Side-chain replacements in a minibinder against 8-oxo-dGTP diphosphatase

The surface that this binder covers on its target, an 8-oxo-dGTP diphosphatase from Flammeovirgaceae, is broad and chemically mixed. A helix near the target's N terminus presents hydrophobic side chains flanked by lysines, the strands contribute arginines and aromatic rings, and the surrounding loops and helices mix acidic residues with leucines and isoleucines. Against it lies a 64-residue minibinder made of three helices and a proline-rich tail. All structures and outcomes here come from computed predictions, not from measurements of binding.

Target sequence: MYLWEIYPNRNKMDSQTNAIKEKFGNRLRVRVCGLCIDDNQLLLIKHSSLGDKGFLWVPPGGGVDYGEDLKSALKREFLEETGLTVEVERFLFAHEYLEKPLHAVEFFFRVNILGGELEQGIDPELEENEQIIKEIRFVPFEELKEFPSGTVHQAISKCESLSDLEQLDGIYHYIK

Starting binder: MKSLETLFEILETSRDSAERRRALAEIRKIIKANGATPEVRDLFRMATVDFFGQPPPNYGAALQ

Structure prediction before any mutation:
């Protein structure tokens, strides 16, 4: 249950927020995500969302820069986040989040490991409670079903099995 | 100390994932310091959609 109070310095933060929303909102963001499946387990990254208790498990991936093709972006993000070198096997599906002023489209690919060893990057410039990446591991699908509701990327949490996930082949939408 | 505008610029344009994660961490600190008004929640949604493609559930509870 969320409980929020009105804060006294509202006008200054409102002005900064409106400027940021005007400059960086109303943009289409393109992301790529890699589904790396090994021994009926899915490679996921636990991200701290906000505070000590908030988190979201998502596949490795990230934003696509102008001028960079989707597969190159995915390989780059995968290596940076997980230490693994991958090949992109095939495209599976797209997942769309649209709630103005925010719009993100994510392309999901099946990937295979070519090399490297899985390593969790700890950012030495951040304190432990400031780390964004909290955990990186292969997660058995049955374990995912026991995760708290809404703490797994919706494209994954809506599936009953890894086979269901691998068989997605459409354009899916985030459901509030 | 970087401004919110600079931090969001980093999120949108940096090709260095570690730099983007540090910017997100700084944004979280600023948001936490200023409370969870609707305006602050919108900034957090923007930052997390950029990283995750969706907002996480219960993100407002962490500000209590």
């Amino acid at each position: 249950m969320y409980l929020w109070e009105i804060y006294p310095n509202r006008n200054k933060m409102d002005s900064q927020t409106n400027a940021i929303k005007e400059k960086f909102g109303n943009r289409l963001r393109v992301r790529v995500c890699g589904l790396c499946i090994d021994d009926n387990q899915l490679l996921l990254i636990k991200h701290s969302s906000l505070g000590d208790k908030g988190f979201l498990w998502v596949p490795p991936g990230g934003g696509v820069d102008y001028g960079e093709d989707l597969k190159s972006a995915l390989k780059r993000e995968f290596l940076e986040e997980t230490g693994l070198t991958v090949e992109v096997e095939r495209f599976l599906f797209a997942h769309e989040y649209l709630e103005k002023p925010l719009h993100a489209v994510e392309f999901f690919f099946r990937v295979n490991i070519l090399g490297g060893e899985l390593e969790q990057g700890i950012d030495p410039e951040l304190e432990e409670n400031e780390q964004i990446i909290k955990e990186i591991r292969f997660v058995p699908f049955e374990e995912l079903k026991e995760f708290p509701s809404g703490t797994v990327h919706q494209a994954i949490s809506k599936c009953e099995s890894l086979s269901d996930l691998e068989q997605l082949d459409g354009i899916y939408h985030y459901i509030k | 100390m970087k401004s919110l505008e600079t931090l969001f610029e980093i999120l949108e344009t940096s090709r260095d994932s570690a730099e983007r994660r540090r910017a997100l961490a700084e944004i979280r600190k600023i948001i936490k310091a200023n409370g969870a008004t609707p305006e602050v929640r919108d900034l957090f949604r923007m930052a997390t959609v950029d990283f995750f493609g969706q907002p996480p559930p219960n993100y407002g509870a962490a500000l209590q």

Each mutant is made from the current lead and compared with it, beginning with the starting binder. Residues belong to the binder unless identified as the target's.

The first mutant changes Pro57 to Asn in the tail, and is predicted to be harmless. Proline rests against the target's Gly150. Asparagine keeps that contact and adds hydrogen bonds, backbone to backbone with the same glycine and through its side chain with target Tyr174. These bonds may only repay the loss of proline's rigidity. The lead does not change.

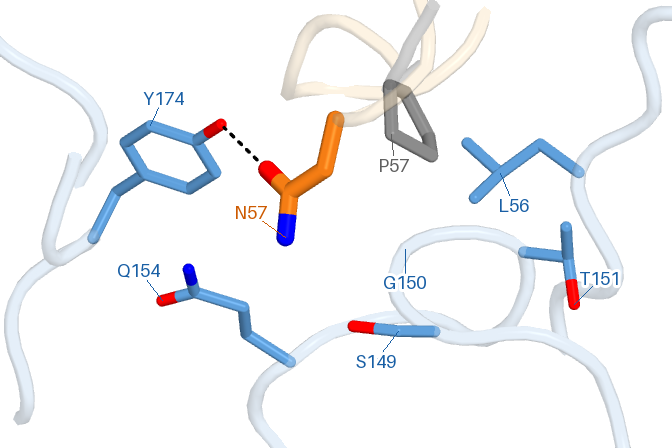
Pro57 to Asn near target Gly150, Thr151 and Tyr174, with the old side chain in gray, the new one in orange and target residues in blue. Here and below, any dashes link polar atoms that lie close in one sampled model; the text counts only contacts that most of the models share.

Changing Glu12 to Asp in helix 1 together with Arg45 to Lys in helix 3 has a neutral predicted effect, and neither is kept. The shorter aspartate still reaches the target's Phe24 and Arg27 but gives up the salt bridge to its Arg29. Lysine, like arginine, pairs with target Glu99 and lies against target Leu102. Conserving both charges probably preserves most of what these positions offer.

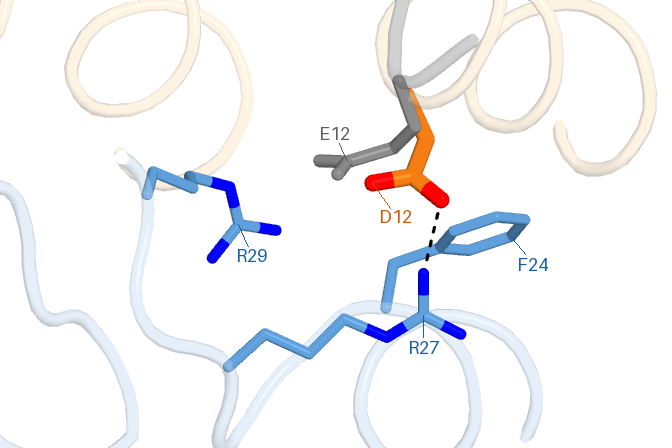
Glu12 to Asp, with target Phe24, Arg27 and Arg29.

Glu39 to Asp, in helix 3, performs about as well as the lead in silico and is not adopted. Either acid touches the target's Thr17 and sits near the like charge of its Asp14. Aspartate gains a salt bridge to target Lys21, while Arg21 of the binder loses one to target Glu81, so the changes may cancel.

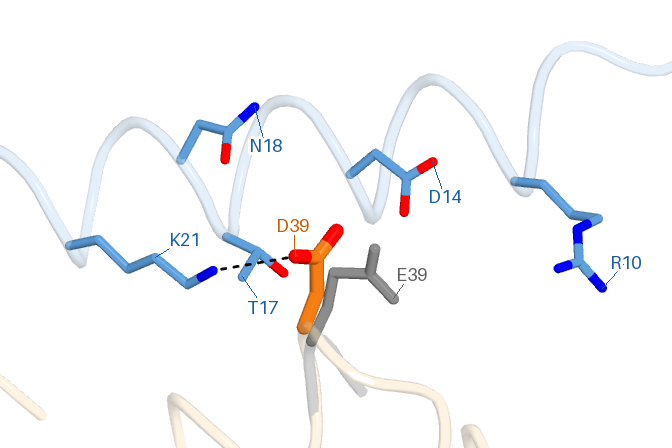
Glu39 to Asp, with target Asp14, Thr17 and Lys21.

Ala25 to Trp, in helix 2, gives a poorer predicted binder. Alanine fits against the target's Leu126, whereas the tryptophan mutant cannot be placed reliably on the target. A methyl group in direct contact often marks a tight space, and the indole ring is probably too large for this one.

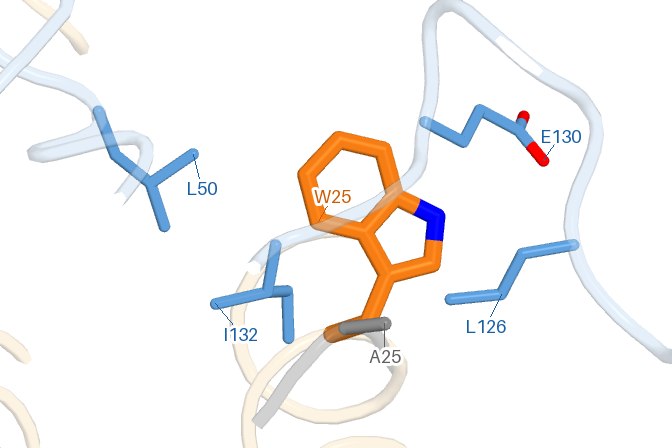
Ala25 to Trp, with target Leu50, Leu126, Glu130 and Ile132.

Asn34 to Ile, at the end of helix 2, is predicted to be harmful. Asparagine lies against the target's Met13, which might seem a good partner for isoleucine, yet the mutant yields no dependable model of the complex. One possible reason is that asparagine suits the backbone shapes found at helix ends, which a beta-branched residue adopts poorly.

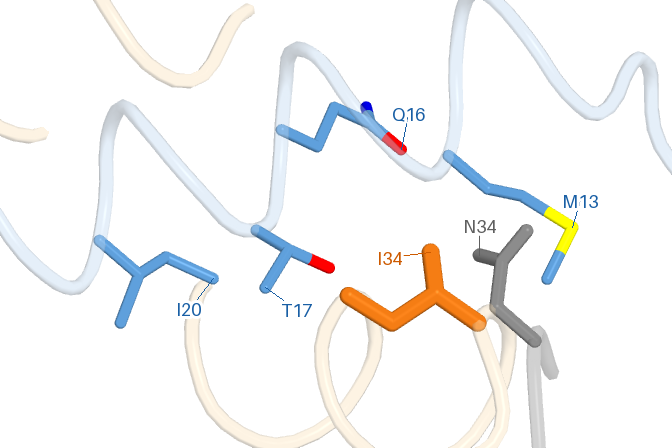
Asn34 to Ile, with target Met13, Gln16, Thr17 and Ile20.

Lys29 to Arg, also in helix 2, leaves predicted binding about the same, and lysine stays. Both side chains form a salt bridge with the target's Glu130, suggesting that either long, positive residue serves here.

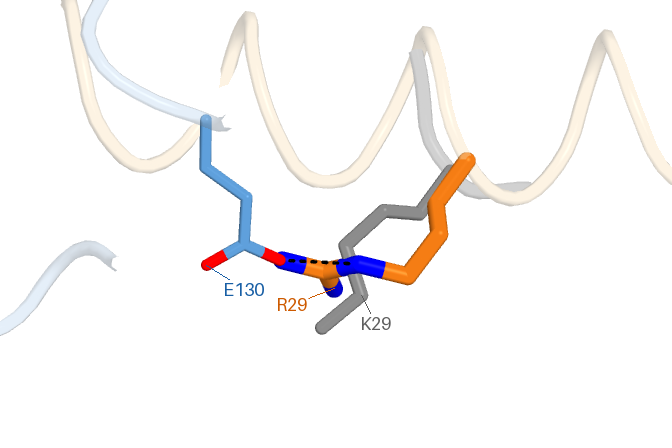
Lys29 to Arg, with target Glu130.

Phe51 to Glu, in helix 3, is predicted to be helpful. Before and after, the residue hydrogen bonds to the target's Arg31 through its own backbone. Elsewhere, Arg15 gains contact with target Glu68 and Arg76, Asp16 approaches the like charge of target Glu80, and Ser17 loses its hydrogen bond to target Glu77. These shifts offer no clear explanation, though an acid may suit the neighborhood of an arginine better than a ring with no packing partner on the target. This mutant becomes the current lead.

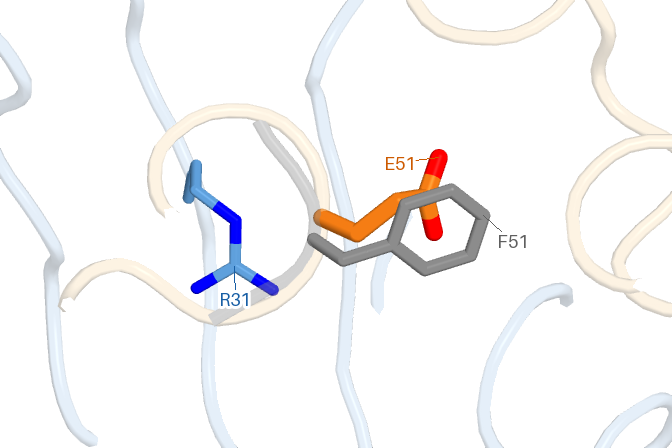
Phe51 to Glu, with target Arg31.

Asp42 to Glu, in helix 3, is predicted to destabilize the complex severely. Aspartate lies against the target's Lys21 and forms a salt bridge with it, while glutamate leaves that lysine and only grazes target Pro101. Glu5 also loses its salt bridge to target Lys23. The charge is unchanged, so the extra methylene apparently puts the carboxylate in the wrong place.

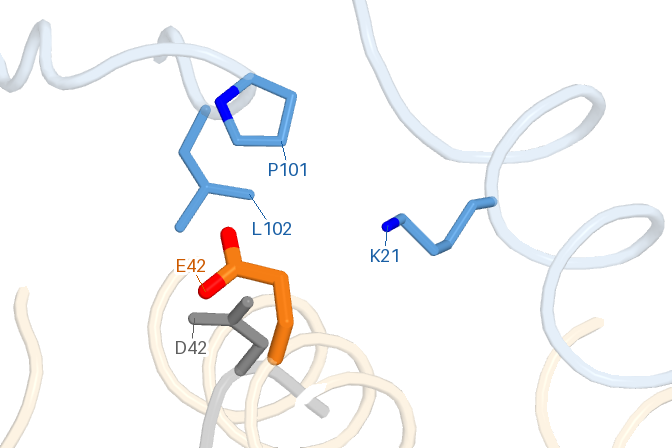
Asp42 to Glu, with target Lys21, Pro101 and Leu102.

A mutant combining Arg22 to Tyr in helix 2 with Leu43 to Tyr in helix 3 underperforms badly in silico. In the lead, Arg22 forms salt bridges with the target's Asp123 and Glu125, and Leu43 nestles against its Thr17 and Ile20. No trustworthy arrangement emerges for the mutant. Removing the charge beside an acidic loop and crowding the target's helix are both plausible causes, and they cannot be separated here.

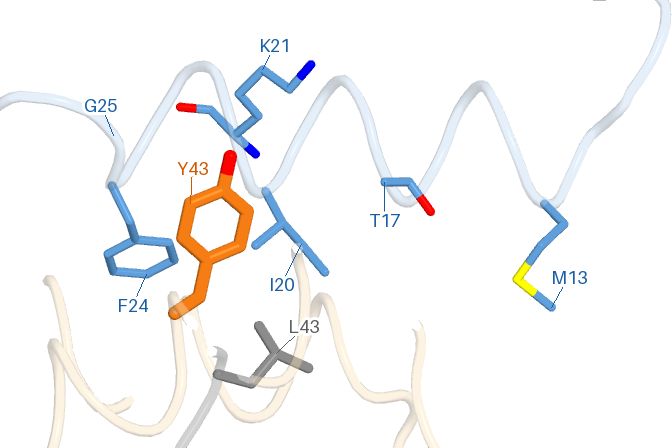
Leu43 to Tyr, with target Thr17, Ile20, Lys21 and Phe24.

For Thr37 to Ser, in the loop before helix 3, the predicted effect is negative. Threonine only brushes the target's Arg10, and serine has no consistent partner. Contacts disappear farther away, between Leu4 and target Gln16, Lys32 and target Leu50, and Met46 and target Ile20. Threonine may therefore help the loop position the helices.

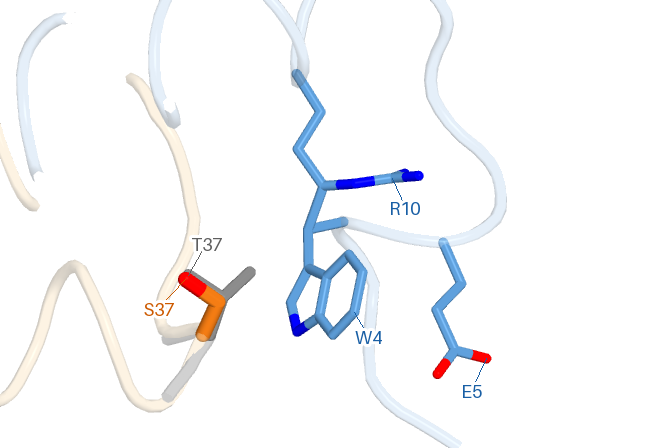
Thr37 to Ser, with target Trp4, Glu5 and Arg10.

Arg45 to Asn makes a much poorer predicted binder. Both residues touch the target's Leu102, so local packing does not explain the drop, although Arg15 loses a salt bridge to target Glu68. In earlier models, both arginine and lysine at position 45 reach target Glu99, which suggests that length and positive charge are useful here. Asparagine offers neither.

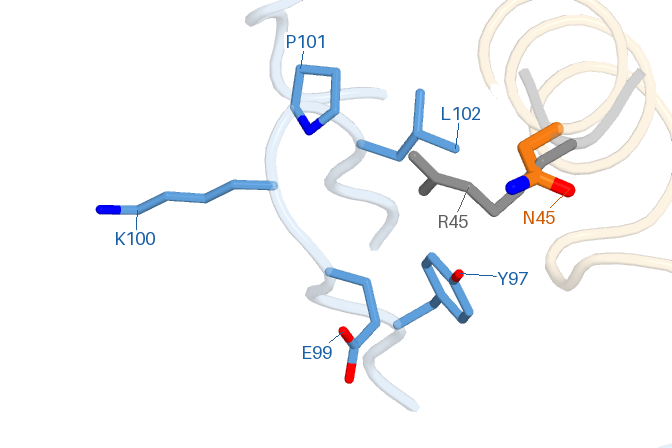
Arg45 to Asn, with target Tyr97, Glu99 and Leu102.

Arg21 to Glu in helix 2, paired with Phe44 to Tyr in helix 3, is predicted to be very harmful. In the lead, the arginine lies along the target's Ile132 and Ile133, and the phenylalanine against its Ser49 and Leu50. The mutant's placement is uncertain. The new acid might be repelled by nearby target Glu81, or the tyrosine hydroxyl might fit poorly, but neither replacement is tested alone.

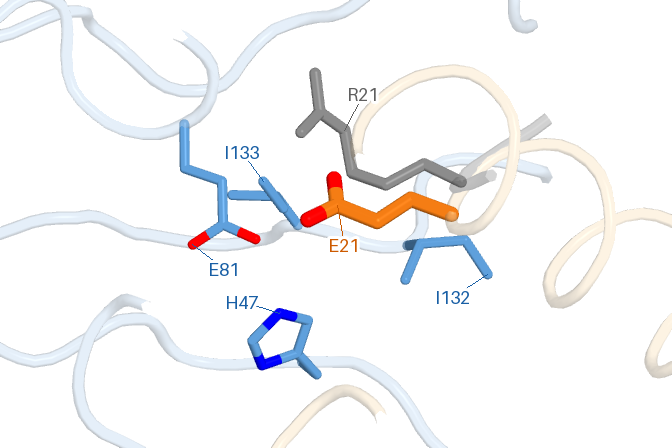
Arg21 to Glu, with the mutant laid onto the earlier design's pose near target Glu81, Ile132 and Ile133.

Leu63 to Tyr, near the end of the tail, has a strongly negative predicted effect. Leucine makes a hydrophobic contact with the target's Leu50, whereas tyrosine finds no lasting hold on the target. The salt bridge from Arg15 to target Glu68 also disappears. Leucine may fasten the tail in a way that the larger, more polar ring cannot.

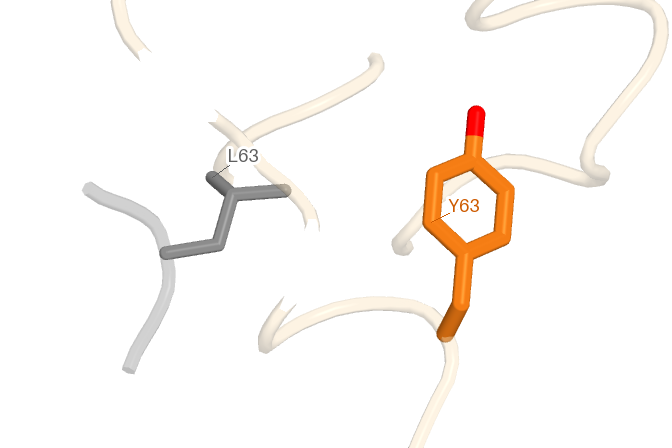
Leu63 to Tyr, with the old binder laid onto the new pose and no target residue close enough to be drawn.

Asp16 to Ser, in the loop after helix 1, is predicted to make little difference and is not carried forward. Serine removes a negative charge beside the target's Glu80 and scarcely touches that residue, while Asn58 gains a hydrogen bond to the backbone of target Lys53. The repulsion is perhaps mild to begin with, as is common where water can screen charges.

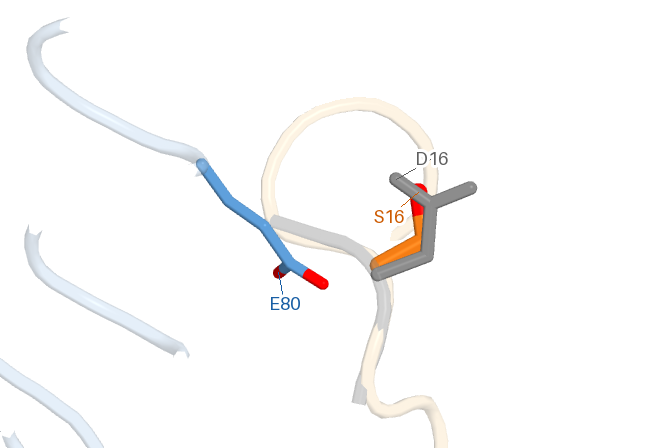
Asp16 to Ser, with target Glu80.

Val49 to Ile, in helix 3, underperforms the current lead in silico. Isoleucine keeps valine's contacts with the target's Tyr97 and Leu102 and also reaches its Ala104. Among other shifts, Arg28 gains contacts with target Ser48 and Ser49, but Ile31 and Lys32 come away from target Leu50. The added bulk may nudge the binder, so that more local contact comes with a poorer overall fit.

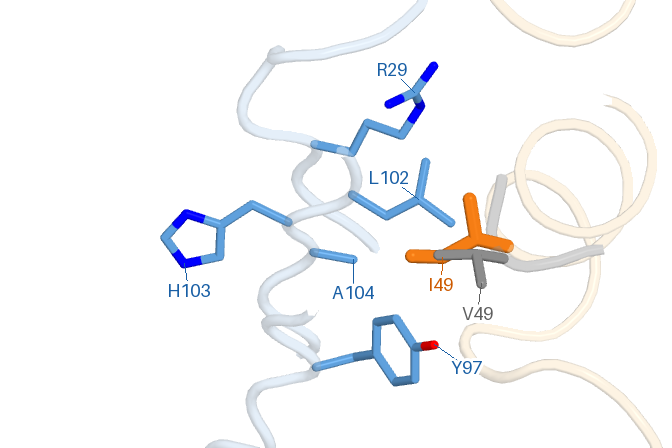
Val49 to Ile, with target Tyr97, Leu102 and Ala104.

Asp50 to Ile, one position along, is predicted to stabilize the complex. Aspartate forms a salt bridge with the target's Arg29, and its backbone hydrogen bonds to target Arg31. Isoleucine loses these bonds but still lies against that Arg29, which Glu12 now packs against too. An arginine has a hydrocarbon stem as well as a charged tip, and covering it with a nonpolar group may cost less than stripping water from an acid. The mutant, carrying Ile50 and Glu51, becomes the current lead.

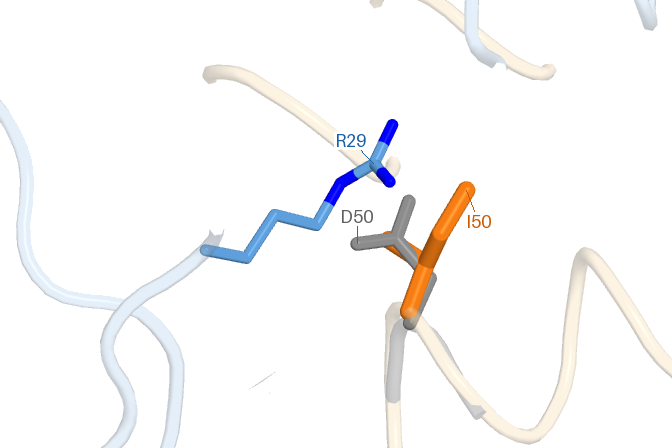
Asp50 to Ile, with target Arg29.

Phe52 to Glu, at the end of helix 3, produces a far poorer predicted binder. The phenyl ring sits against the target's His47 and Leu56, while the backbone bonds to its Arg31. With glutamate, no convincing complex is modelled. The contrast with the same replacement at position 51 is instructive: this ring has packing partners on the target, and a carboxylate is unlikely to satisfy them.

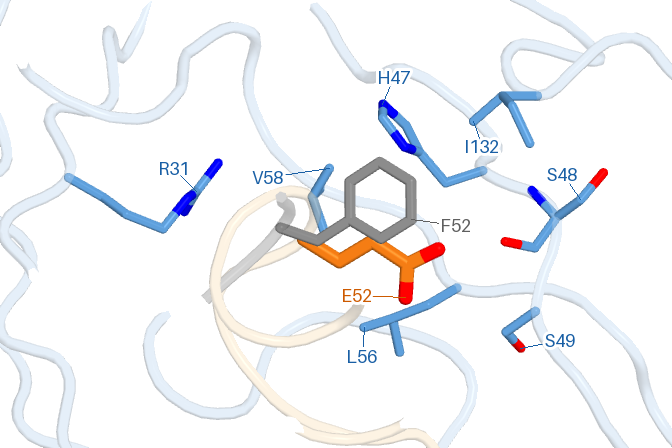
Phe52 to Glu, with target Arg31, His47 and Leu56.

Together, Glu39 to Arg and Pro57 to Lys are predicted to destabilize the complex greatly. In the lead, Glu39 touches the target's Thr17 near its Asp14, and Pro57 rests on its Gly150 and Thr151. The mutant has no reliable docked structure, so contacts cannot identify the cause. Each position tolerates another replacement in an earlier mutant, and the trouble may lie in bringing long, positive side chains near target Lys21 or Lys53.

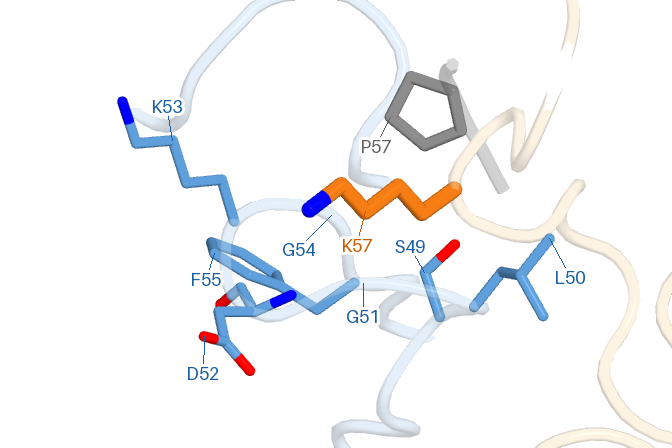
Pro57 to Lys, with the mutant laid onto the earlier design's pose near target Asp52, Lys53 and Phe55.

Val40 to Leu in helix 3, combined with Ala62 to Ser in the tail, outperforms the current lead in silico. Leucine, like valine, meets the target's Met13, while position 62 trades a glancing contact with target Gly51 for one with target Asp52. Glu9 gains a salt bridge to target Lys23 and Arg41 settles against target Leu50, although Leu4, Glu39 and Asp42 lose some packing. Leucine may fit the methionine better, or serine may suit the polar edge of the interface, but neither can be credited alone. Both are carried forward.

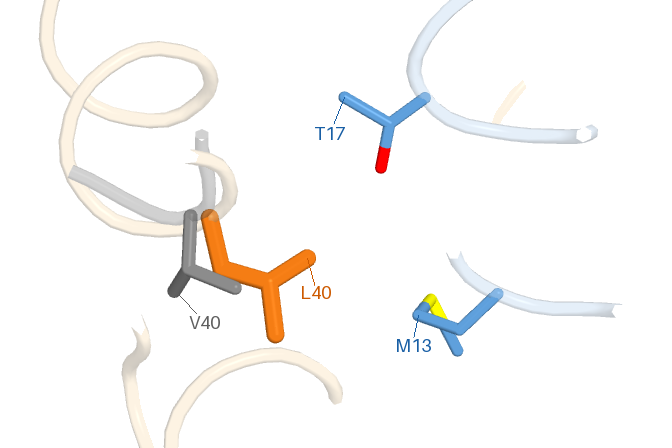
Val40 to Leu, with target Met13 and Thr17.

The best design overall thus carries Val40 to Leu, Asp50 to Ile, Phe51 to Glu and Ala62 to Ser. It is a far better predicted binder than the start, and its interface is modelled with confidence.

Final binder: MKSLETLFEILETSRDSAERRRALAEIRKIIKANGATPELRDLFRMATVIEFGQPPPNYGASLQ

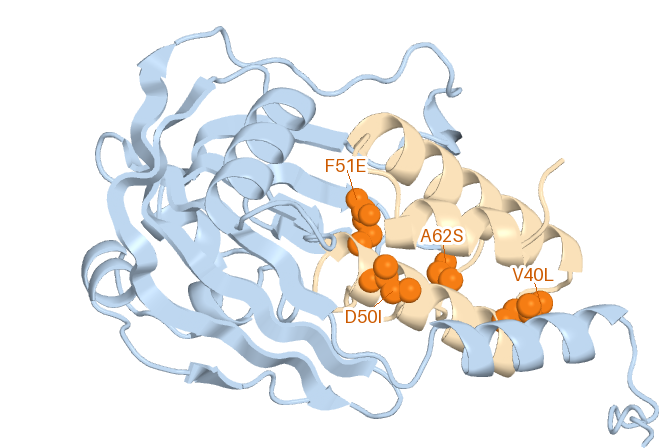
The whole final complex, with the target in pale blue, the binder in pale orange and the side chains that differ from the start as orange spheres.

Against this target, the predictions favor nonpolar side chains of well-matched size along helix 3 and the tail: valine at 49 against the target's Tyr97 and Leu102, isoleucine at 50 against its Arg29, phenylalanine at 52 against its His47 and Leu56, and leucine at 63 against its Leu50. Leu40, Leu43 and Phe44 extend this packing, although the evidence for them comes only from paired replacements. At position 51, which binds through its backbone in the models, glutamate is preferred to phenylalanine.

Around this core, the predictions favor a short acid at 42 for the target's Lys21, a long positive residue at 45, and either lysine or arginine at 29 for its Glu130. The best design also keeps an acid at 12 facing the target's Arg27 and Arg29, arginine at 21 along its Ile132 and Ile133, and arginine at 22 facing its Asp123 and Glu125. The computed outcomes argue against adding bulk at 25, 49 or 63, lengthening the acid at 42, putting an acid at 52, and disturbing Asn34 or Thr37 around the turn into helix 3. A new hydrogen bond or salt bridge does not by itself improve predicted binding, so each replacement is best judged by the fit of the whole interface.